# An antibody interface on a DUF952 domain-containing protein

The antibody Fv studied here covers a surface of helices and loops on a DUF952 domain-containing protein, where acidic side chains lie among nonpolar ones. All structures and changes in binding are computed, and none is measured.

Target sequence: MTTVVHVAIADDWEAAANIGEYGVSTRGVSVDEAGYVAAVGPAGVQGVLDARYGDIRFAVVVVLLDREALEAGGVVVRADERGGFAIEGAIPLGGAEVLRVVPVERIGGRLRAPSVLD

Starting antibody: VH: EVQLVESGGGLVQPGGSLRLSCAASGFTFSKYAMNWVRQAPGKGLEWVSYISLSGEFIYYADSVKGRFTISRDNAKNSLYLQMNSLRAEDTAVYYCARLDSTRYRLISYSKQSYWGQGTLVTVSS VL: DIVMTQSPLSLPVTPGEPASISCRSSQSLRYNKSNYLLDWYLQKPGQSPQLLIYLASNRASGVPDRFSGSGSGTDFTLKISRVEAEDVGVYYCMQSYNGFTFGQGTRLEIK

Computed backbone of the complex, before any changes:
């Protein structure tokens, strides 16, 4: 099982339940615009938090995803050479694709990747 | 018909506490994030606090953080604001509001906002 | 922290004439390619605020087509093509990109 991780604004993730799927690629970019939902391996999460979420006032979660479950459900997942992933479609909710949703804490003014990713 | 009705305002001394309530009807309350917005007499609108549809995610304006607590009871269709350590600058009309212009839901769901008529809080010696 | 700056703060207008209100944010409000997290509200005298424009350029339900919103990035404009007496009130922009912030308000009055 390969875990890929998406960084999400928490209330976007919560609101997706009303729709049954989640379609934000990264902060400020929809899946319709990008063609994919952006993800990284667990080691890359801190870099995303630092690069795109440092000033965020909204709560942030990391969403741990089962790559094989996504692919079995018909969602293409492509790796890039930098350790990132492109999930080519919205993330279905209610199935086996989502392993865990973990809040990101701000420690010393910095968002910190949760230790569960280790 | 969507209705939001605030209550619990009144006169209170500095350092005191007050609890505001907002009764919601005419929509599925548990499917919407809710807000408190205040307006000091003769002044502009100031956002106070936000609570997500489940109540799990909560944000506060810096001016009230640590003193005010937003909560909701989805079974009772009610939104609350507990205000502690009140100061003269907290004097305002407090509005309960459903602001559907959030990032995700706005694209799909709503072309409107809903506000109560407000409840006045006066903090004075 | 996103600062929202409106101008003018007071806008006296002759009925039938156009009006324009500016709102500037201290950083980009871009949600995606087509949408900016900037809304306009109107508070008529003695009333609660009402949504006028959402996502910079979309009219809320029931809003007359003489109201239009435009702009992108950090610079946004609300226009009223022909002001009517019922348009009197205070106009607020609001960002929801990061936190929630209202502008100071623009008081529109008939002269």
């Amino acid at each position: 099982m390969t875990t890929v991780v998406h960084v999400a604004i928490a209330d976007d993730w919560e609101a997706a339940a009303n729709i049954g799927e989640y379609g934000v690629s990264t902060r400020g970019v929809s899946v319709d615009e990008a063609g994919y939902v952006a993800a990284v391996g667990p080691a890359g999460v801190q870099g995303v938090l630092d690069a795109r979420y440092g000033d965020i006032r909204f709560a942030v979660v990391v969403v741990l995803l089962d790559r094989e479950a996504l692919e079995a459900g018909g969602v293409v997942v492509r790796a890039d050479e930098r350790g990132g992933f492109a999930i080519e479609g919205a993330i279905p909710l209610g199935g086996a694709e989502v392993l865990r949703v973990v809040p990101v804490e701000r420690i010393g003014g910095r968002l910190r990747a949760p230790s569960v990713l280790d | 018909e969507v209705q939001l009705v605030e209550s619990g305002g009144g006169l209170v001394q500095p350092g005191g506490s007050l609890r505001l309530s907002c009764a919601a009807s005419g929509f599925t309350f548990s499917k919407y994030a809710m807000n408190w917005v205040r307006q000091a007499p003769g002044k502009g609108l100031e956002w106070v606090s936000y609570i997500s549809l489940s109540g799990e995610f909560i944000y506060y304006a810096d001016s009230v953080k640590g003193r005010f607590t937003i909560s909701r009871d989805n079974a009772k269709n009610s939104l609350y604001l507990q205000m502690n350590s009140l100061r003269a600058e907290d004097t305002a009309v407090y509005y309960c509001a459903r602001l559907d212009s959030t990032r995700y839901r706005l694209i799909s769901y709503s072309k409107q906002s809903y506000w109560g008529q407000g409840t006045l809080v006066t903090v004075s010696s | 922290d996103i600062v929202m700056t409106q101008s003018p703060l007071s806008l006296p207008v002759t009925p039938g004439e156009p009006a324009s209100i500016s709102c500037r944010s201290s950083q980009s409000l871009r949600y995606n390619k087509s949408n900016y997290l900037l809304d306009w509200y109107l508070q008529k005298p003695g009333q609660s605020p009402q949504l006028l424009i959402y996502l910079a350029s979309n009219r809320a339900s029931g809003v007359p087509d003489r109201f239009s919103g435009s702009g992108s990035g950090t610079d946004f404009t609300l226009k009223i093509s022909r002001v009517e007496a019922e348009d009197v009130g205070v106009y607020y922009c609001m960002q929801s990109y990061n936190g929630f912030t209202f502008g100071q308000g623009t008081r529109l009055e008939i002269k």

Numbering is sequential along each chain. Each design is compared with the parent, the best design up to that point.

Initially, the heavy-chain CDR2 meets the target helix bearing Asp11 and Glu14, while the heavy-chain CDR3 reaches target Asp12, Ile19 and Val24. The light-chain CDR1 faces target Glu33, and both chains contact the target loop from Asp55 to Ala59.

## The light-chain CDR3 and the Asp55–Ala59 loop

Light-chain Asn98Gly likely disfavors complex formation to a large degree. In the parent, this CDR3 asparagine hydrogen-bonds to the backbone of target Asp55 and Arg57 and packs against Ile56 and Arg57. Glycine has no side chain for either task, which may be why the variant cannot be placed reliably on the target.

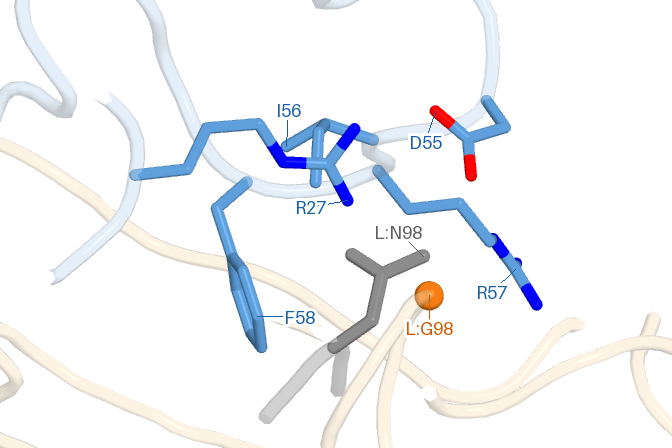
Light-chain Asn98Gly beside target Asp55, Ile56 and Arg57, with the old side chain in gray, the new one in orange and target residues in blue. Throughout, dashed lines are the polar contacts of just the one model drawn; some don't hold up in repeat predictions, and the text doesn't count them.

Predicted affinity for the light-chain Asn98Asp variant falls sharply. Again, no dependable structure emerges. Aspartate keeps the shape of asparagine but cannot donate a side-chain hydrogen bond, and it brings negative charge toward target Asp55. Size alone therefore seems insufficient here.

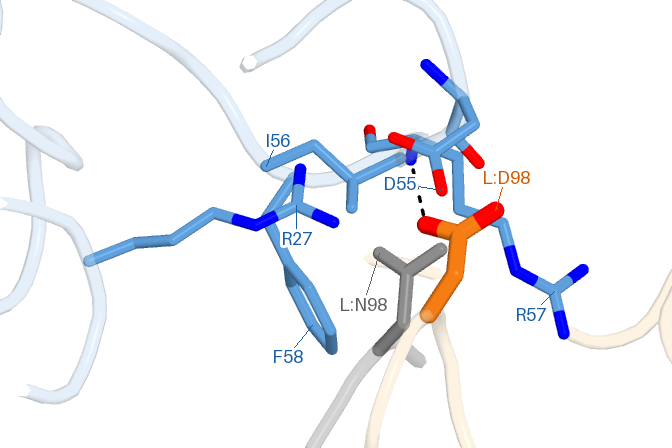
Light-chain Asn98Asp beside target Asp55, Ile56 and Arg57.

Engineered into the parent, light-chain Lys33Arg + Gly99Asp is predicted to loosen binding. Lys33, in CDR1, packs on target Glu33 and hydrogen-bonds to it through its backbone, whereas arginine makes no lasting contact. Asp99 forms a salt bridge with target Arg57, which glycine only grazes, but neighboring light-chain Asn98 loses its packing on Ile56 and Arg57. The losses may outweigh the new salt bridge, although the two mutations cannot be judged separately.

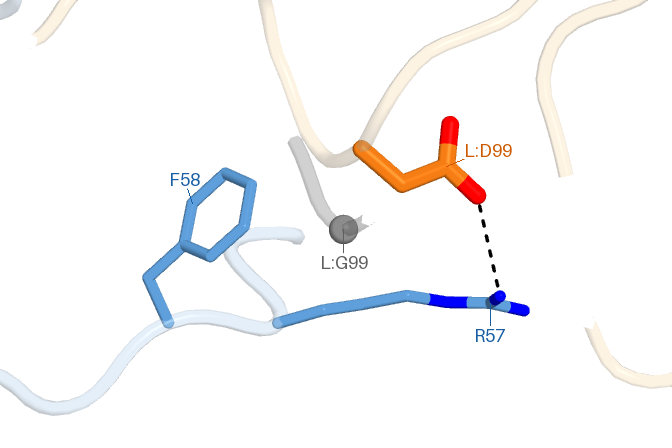
Light-chain Gly99Asp beside target Arg57 and Phe58.

Heavy-chain Arg105Pro + light-chain Asn98Asp likely weighs heavily against complex formation. Arg105, in the heavy-chain CDR3, has no stable target contact in this parent, and the variant yields no trustworthy bound structure. Asn98Asp alone has the same effect, so little can be learned about the proline.

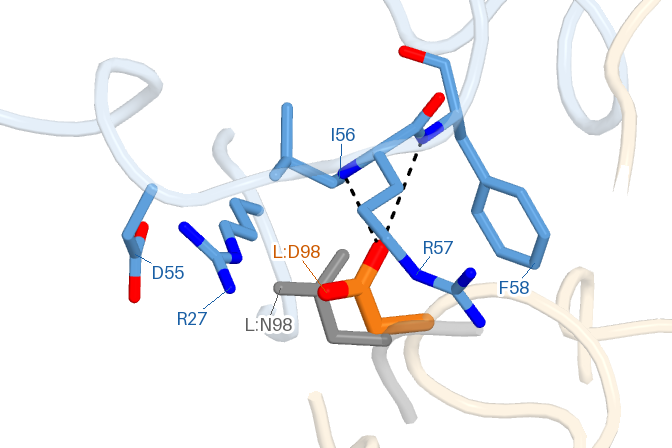
Light-chain Asn98Asp beside target Asp55, Ile56 and Arg57.

## The Asp11 helix and the Glu21–Ser30 loop

Predicted affinity for the light-chain Tyr31Gln variant goes up. The CDR1 tyrosine only brushes target Val24, Gly28 and Val29, while glutamine hydrogen-bonds to the backbone of Gly28. Heavy-chain Leu106 also gains packing on target Ala16. A flexible amide plausibly suits the exposed loop backbone better than a loosely placed ring. This design becomes the parent.

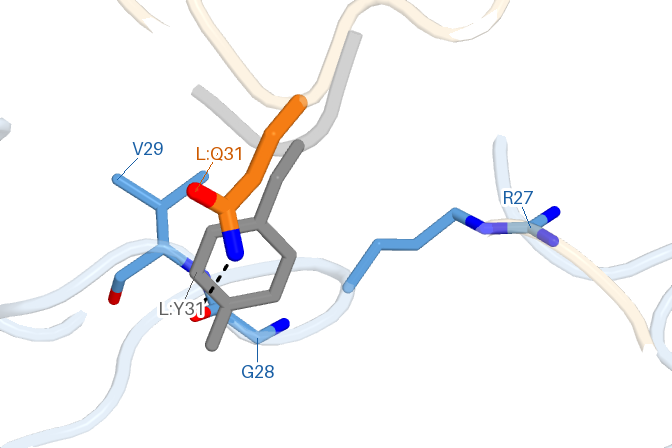
Light-chain Tyr31Gln beside target Arg27, Gly28 and Val29, with the old binder superimposed on the new pose.

Introduced into this parent, heavy-chain Glu56Leu is expected to leave binding about the same. The CDR2 glutamate lies close to the like charge of target Glu14, and leucine removes that pairing while scarcely contacting the target. Elsewhere, heavy-chain Tyr104 gains packing, but heavy-chain Leu106 loses some and heavy-chain Arg103 loses a salt bridge to target Asp11. These changes may cancel, and Glu56 is retained.

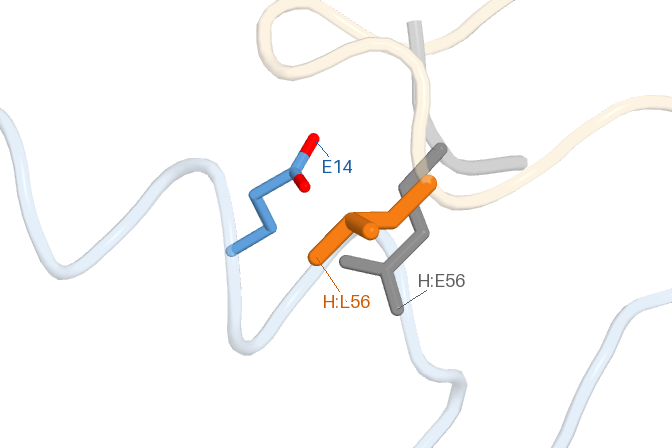
Heavy-chain Glu56Leu beside target Glu14.

Heavy-chain Arg105Trp likely favors complex formation. In the current parent, the arginine packs only on target Ser30. Tryptophan spreads across Ala16, Ile19, Tyr22, Gly23 and Val24, taking over several contacts from heavy-chain Leu106. Its broad ring probably buries this largely nonpolar patch more effectively. The mutation is carried forward.

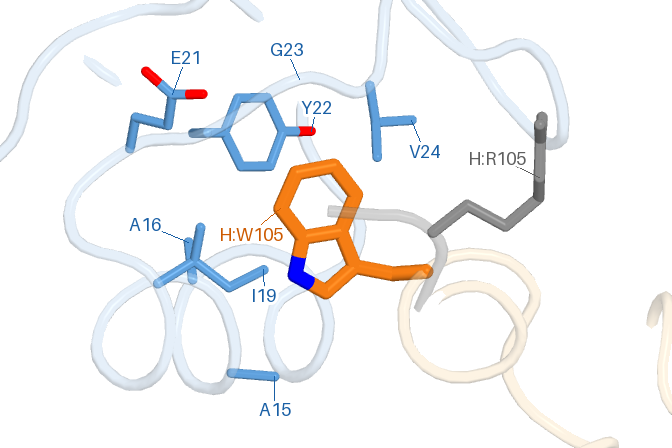
Heavy-chain Arg105Trp beside target Ala16, Ile19, Tyr22, Gly23 and Val24.

Predicted affinity for the heavy-chain Phe57Tyr + Ser113Asp variant rises. Either ring at CDR2 position 57 packs on target Ala10, Asp11, Glu14 and Ala59, and neither residue at CDR3 position 113 holds a target contact. The binder nevertheless shifts. Heavy-chain Arg103 gains a salt bridge to target Asp32, and heavy-chain Tyr104 packs on Ile19 and hydrogen-bonds to Glu21, while heavy-chain Trp105 leaves Ala16, Ile19 and Tyr22. The gain may come from this rearrangement, but this design alone cannot assign it to either mutation. Both enter the parent.

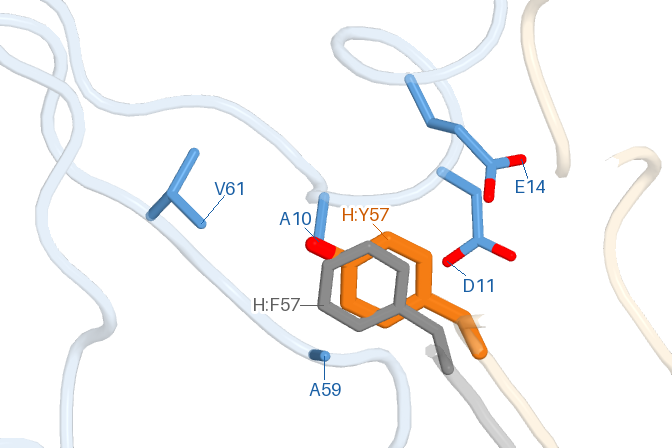
Heavy-chain Phe57Tyr beside target Ala10, Asp11, Glu14 and Ala59.

## The heavy-chain loops around Asp11 and Phe58

Built into the parent, heavy-chain Tyr59Phe + light-chain Ser34Val is predicted to weaken binding. Tyr59, in CDR2, hydrogen-bonds to target Asp11 and the backbone of Ala59, and packs on Asp11 and Phe58. Phenylalanine keeps only the Phe58 contact, and light-chain Phe100 loses its own packing on that residue. Light-chain Ser34 only skims target Glu33, and valine makes no consistent contact. The missing hydroxyl is the more obvious explanation, though it is not tested alone.

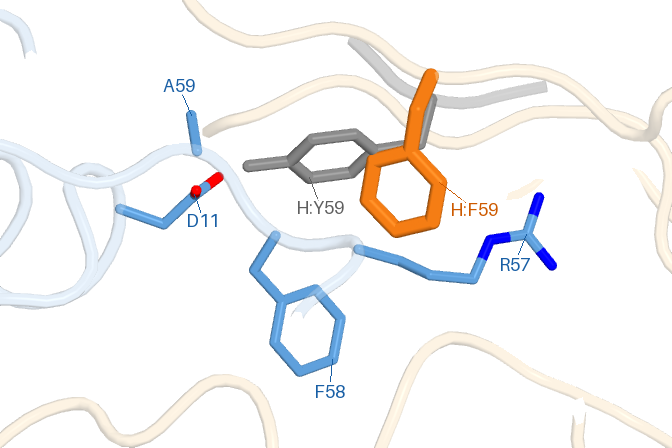
Heavy-chain Tyr59Phe beside target Asp11, Phe58 and Ala59.

The heavy-chain Tyr57Phe reversion likely disfavors complex formation strongly. The ring packs on the same four target residues as before. Light-chain Phe100 loses contact with target Phe58 and heavy-chain Arg103 gains a salt bridge to Glu21, but these changes do not readily explain so large a drop. Because heavy-chain Asp113 remains, the comparison shows that the tyrosine matters to the prediction in this background.

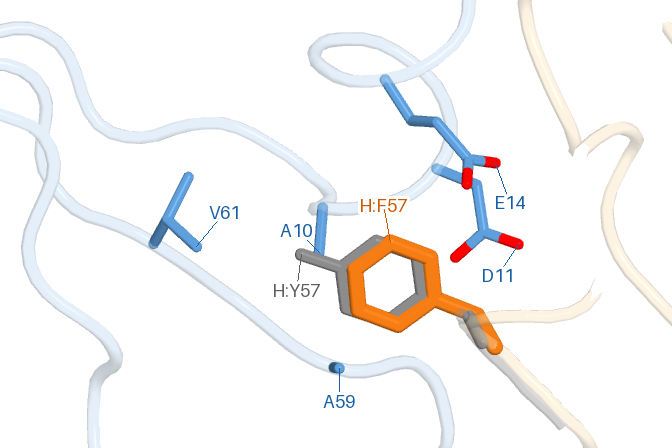
Heavy-chain Tyr57Phe beside target Ala10, Asp11, Glu14 and Ala59.

Predicted affinity for the heavy-chain Trp105Arg reversion goes down. In the shifted parent, tryptophan packs only on target Ala15. Arginine appears better connected, with salt bridges to Glu21 and Asp32 and packing on Gly23 and Val31, but heavy-chain Tyr104 loses its packing on target Glu21 and Tyr22. Arginine may compete with its neighbor for this surface, and exposed salt bridges often repay little of the cost of shedding water. Tryptophan is thus preferred in both binding arrangements.

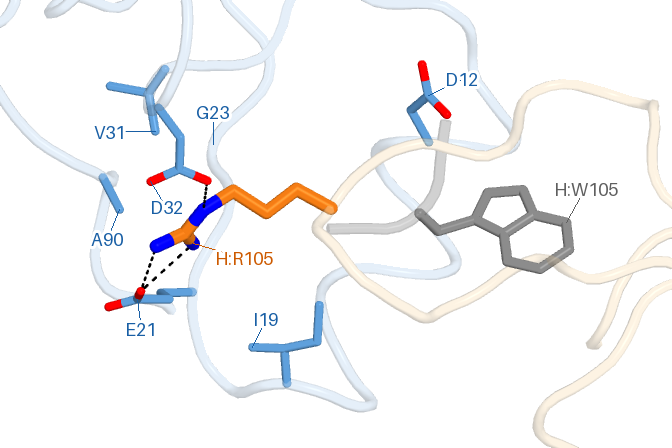
Heavy-chain Trp105Arg beside target Glu21, Gly23, Val31 and Asp32.

Added to the parent, heavy-chain Ile107Leu + light-chain Asn35Ile is expected to roughly preserve binding. Leucine keeps the CDR3 isoleucine's packing on target Asp11 and Phe58 and its backbone hydrogen bond to Asp12, losing only Ile9. Light-chain Ile35, in CDR1, gives up the asparagine's hydrogen bond to target Glu33. New hydrogen bonds from heavy-chain Ser54 to target Glu14 and from light-chain Gln31 to target Gly28 may compensate. Neither mutation is kept.

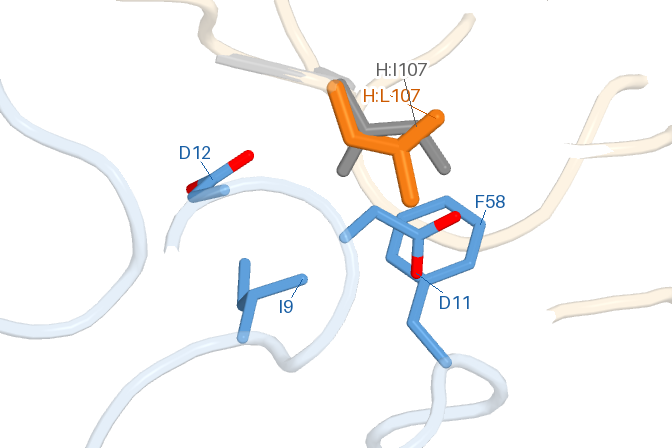
Heavy-chain Ile107Leu beside target Ile9, Asp11, Asp12 and Phe58.

Heavy-chain Tyr59Trp likely carries a large penalty for complex formation. Tryptophan packs along target Arg57, Phe58 and Ala59 and hydrogen-bonds to the Arg57 backbone, but loses the tyrosine's bonds to Asp11 and Ala59. Heavy-chain Tyr57 also loses its packing on Asp11, and heavy-chain Arg103 its salt bridge to Asp32. As with phenylalanine, an aromatic ring that cannot link the target's helix to its loop appears inadequate.

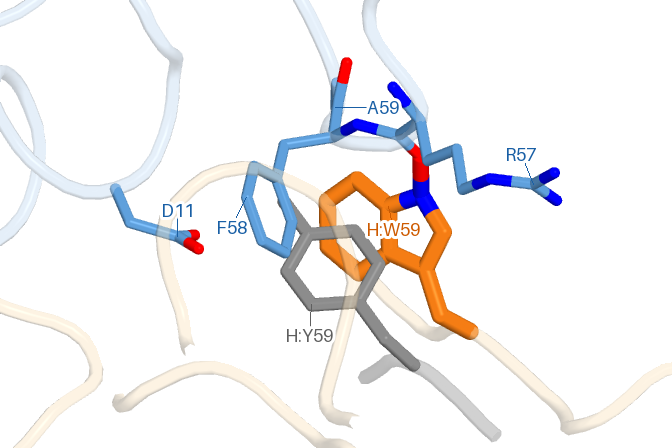
Heavy-chain Tyr59Trp beside target Asp11, Arg57, Phe58 and Ala59.

Predicted affinity for the heavy-chain Tyr59Thr + light-chain Asn98Phe variant drops steeply. No credible complex is obtained, so its contacts are unknown. Threonine is probably too short to span target Asp11 and Ala59, and phenylalanine lacks the amide that bonds to the backbone of Asp55 and Arg57. Either change could be responsible.

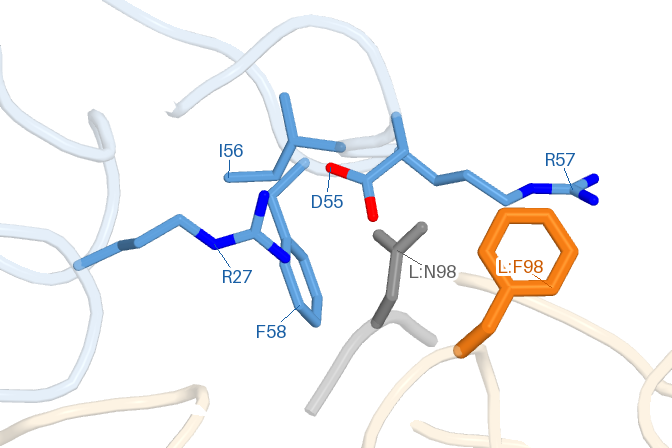
Light-chain Asn98Phe beside target Asp55, Ile56 and Arg57.

## The assembled interface

The best design combines light-chain Tyr31Gln with heavy-chain Phe57Tyr + Arg105Trp + Ser113Asp. Its interface is modelled with confidence, and it is predicted to bind far better than the starting antibody.

Final antibody: VH: EVQLVESGGGLVQPGGSLRLSCAASGFTFSKYAMNWVRQAPGKGLEWVSYISLSGEYIYYADSVKGRFTISRDNAKNSLYLQMNSLRAEDTAVYYCARLDSTRYWLISYSKQDYWGQGTLVTVSS VL: DIVMTQSPLSLPVTPGEPASISCRSSQSLRQNKSNYLLDWYLQKPGQSPQLLIYLASNRASGVPDRFSGSGSGTDFTLKISRVEAEDVGVYYCMQSYNGFTFGQGTRLEIK

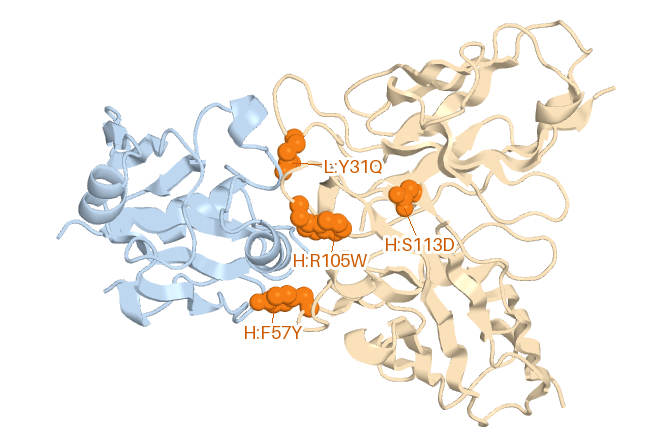
The whole final complex, with the target in pale blue, the binder in pale orange and side chains that differ from the start as orange spheres.

## What the target asks of a binder

The predictions favor precisely placed polar groups at the target's Asp11 helix and Asp55–Ala59 loop. Heavy-chain Tyr59 links the two, and light-chain Asn98 offers an amide to the loop backbone. Every design that replaces either is predicted to bind less well. Heavy-chain position 57 favors tyrosine over phenylalanine, although its contacts do not reveal why.

Across the target's Ala15–Val31 region, the predictions favor tryptophan at heavy-chain 105, flanked in the final model by Tyr104 and Leu106, which supply most of the packing there. Light-chain 31 favors glutamine, which ultimately bonds to the backbone of target Arg27. Heavy-chain Ile107 and light-chain Phe100 both rest on target Phe58, and leucine appears acceptable at 107, at least alongside light-chain Ile35.

Charge matching alone is a poor guide to these predictions. Removing the like charge at heavy-chain 56 brings no clear gain, and designs with new salt bridges from light-chain 99 or heavy-chain 105 fare worse. The changes to avoid are those that trade away backbone hydrogen bonds or established packing for an extra charge pair or a larger ring.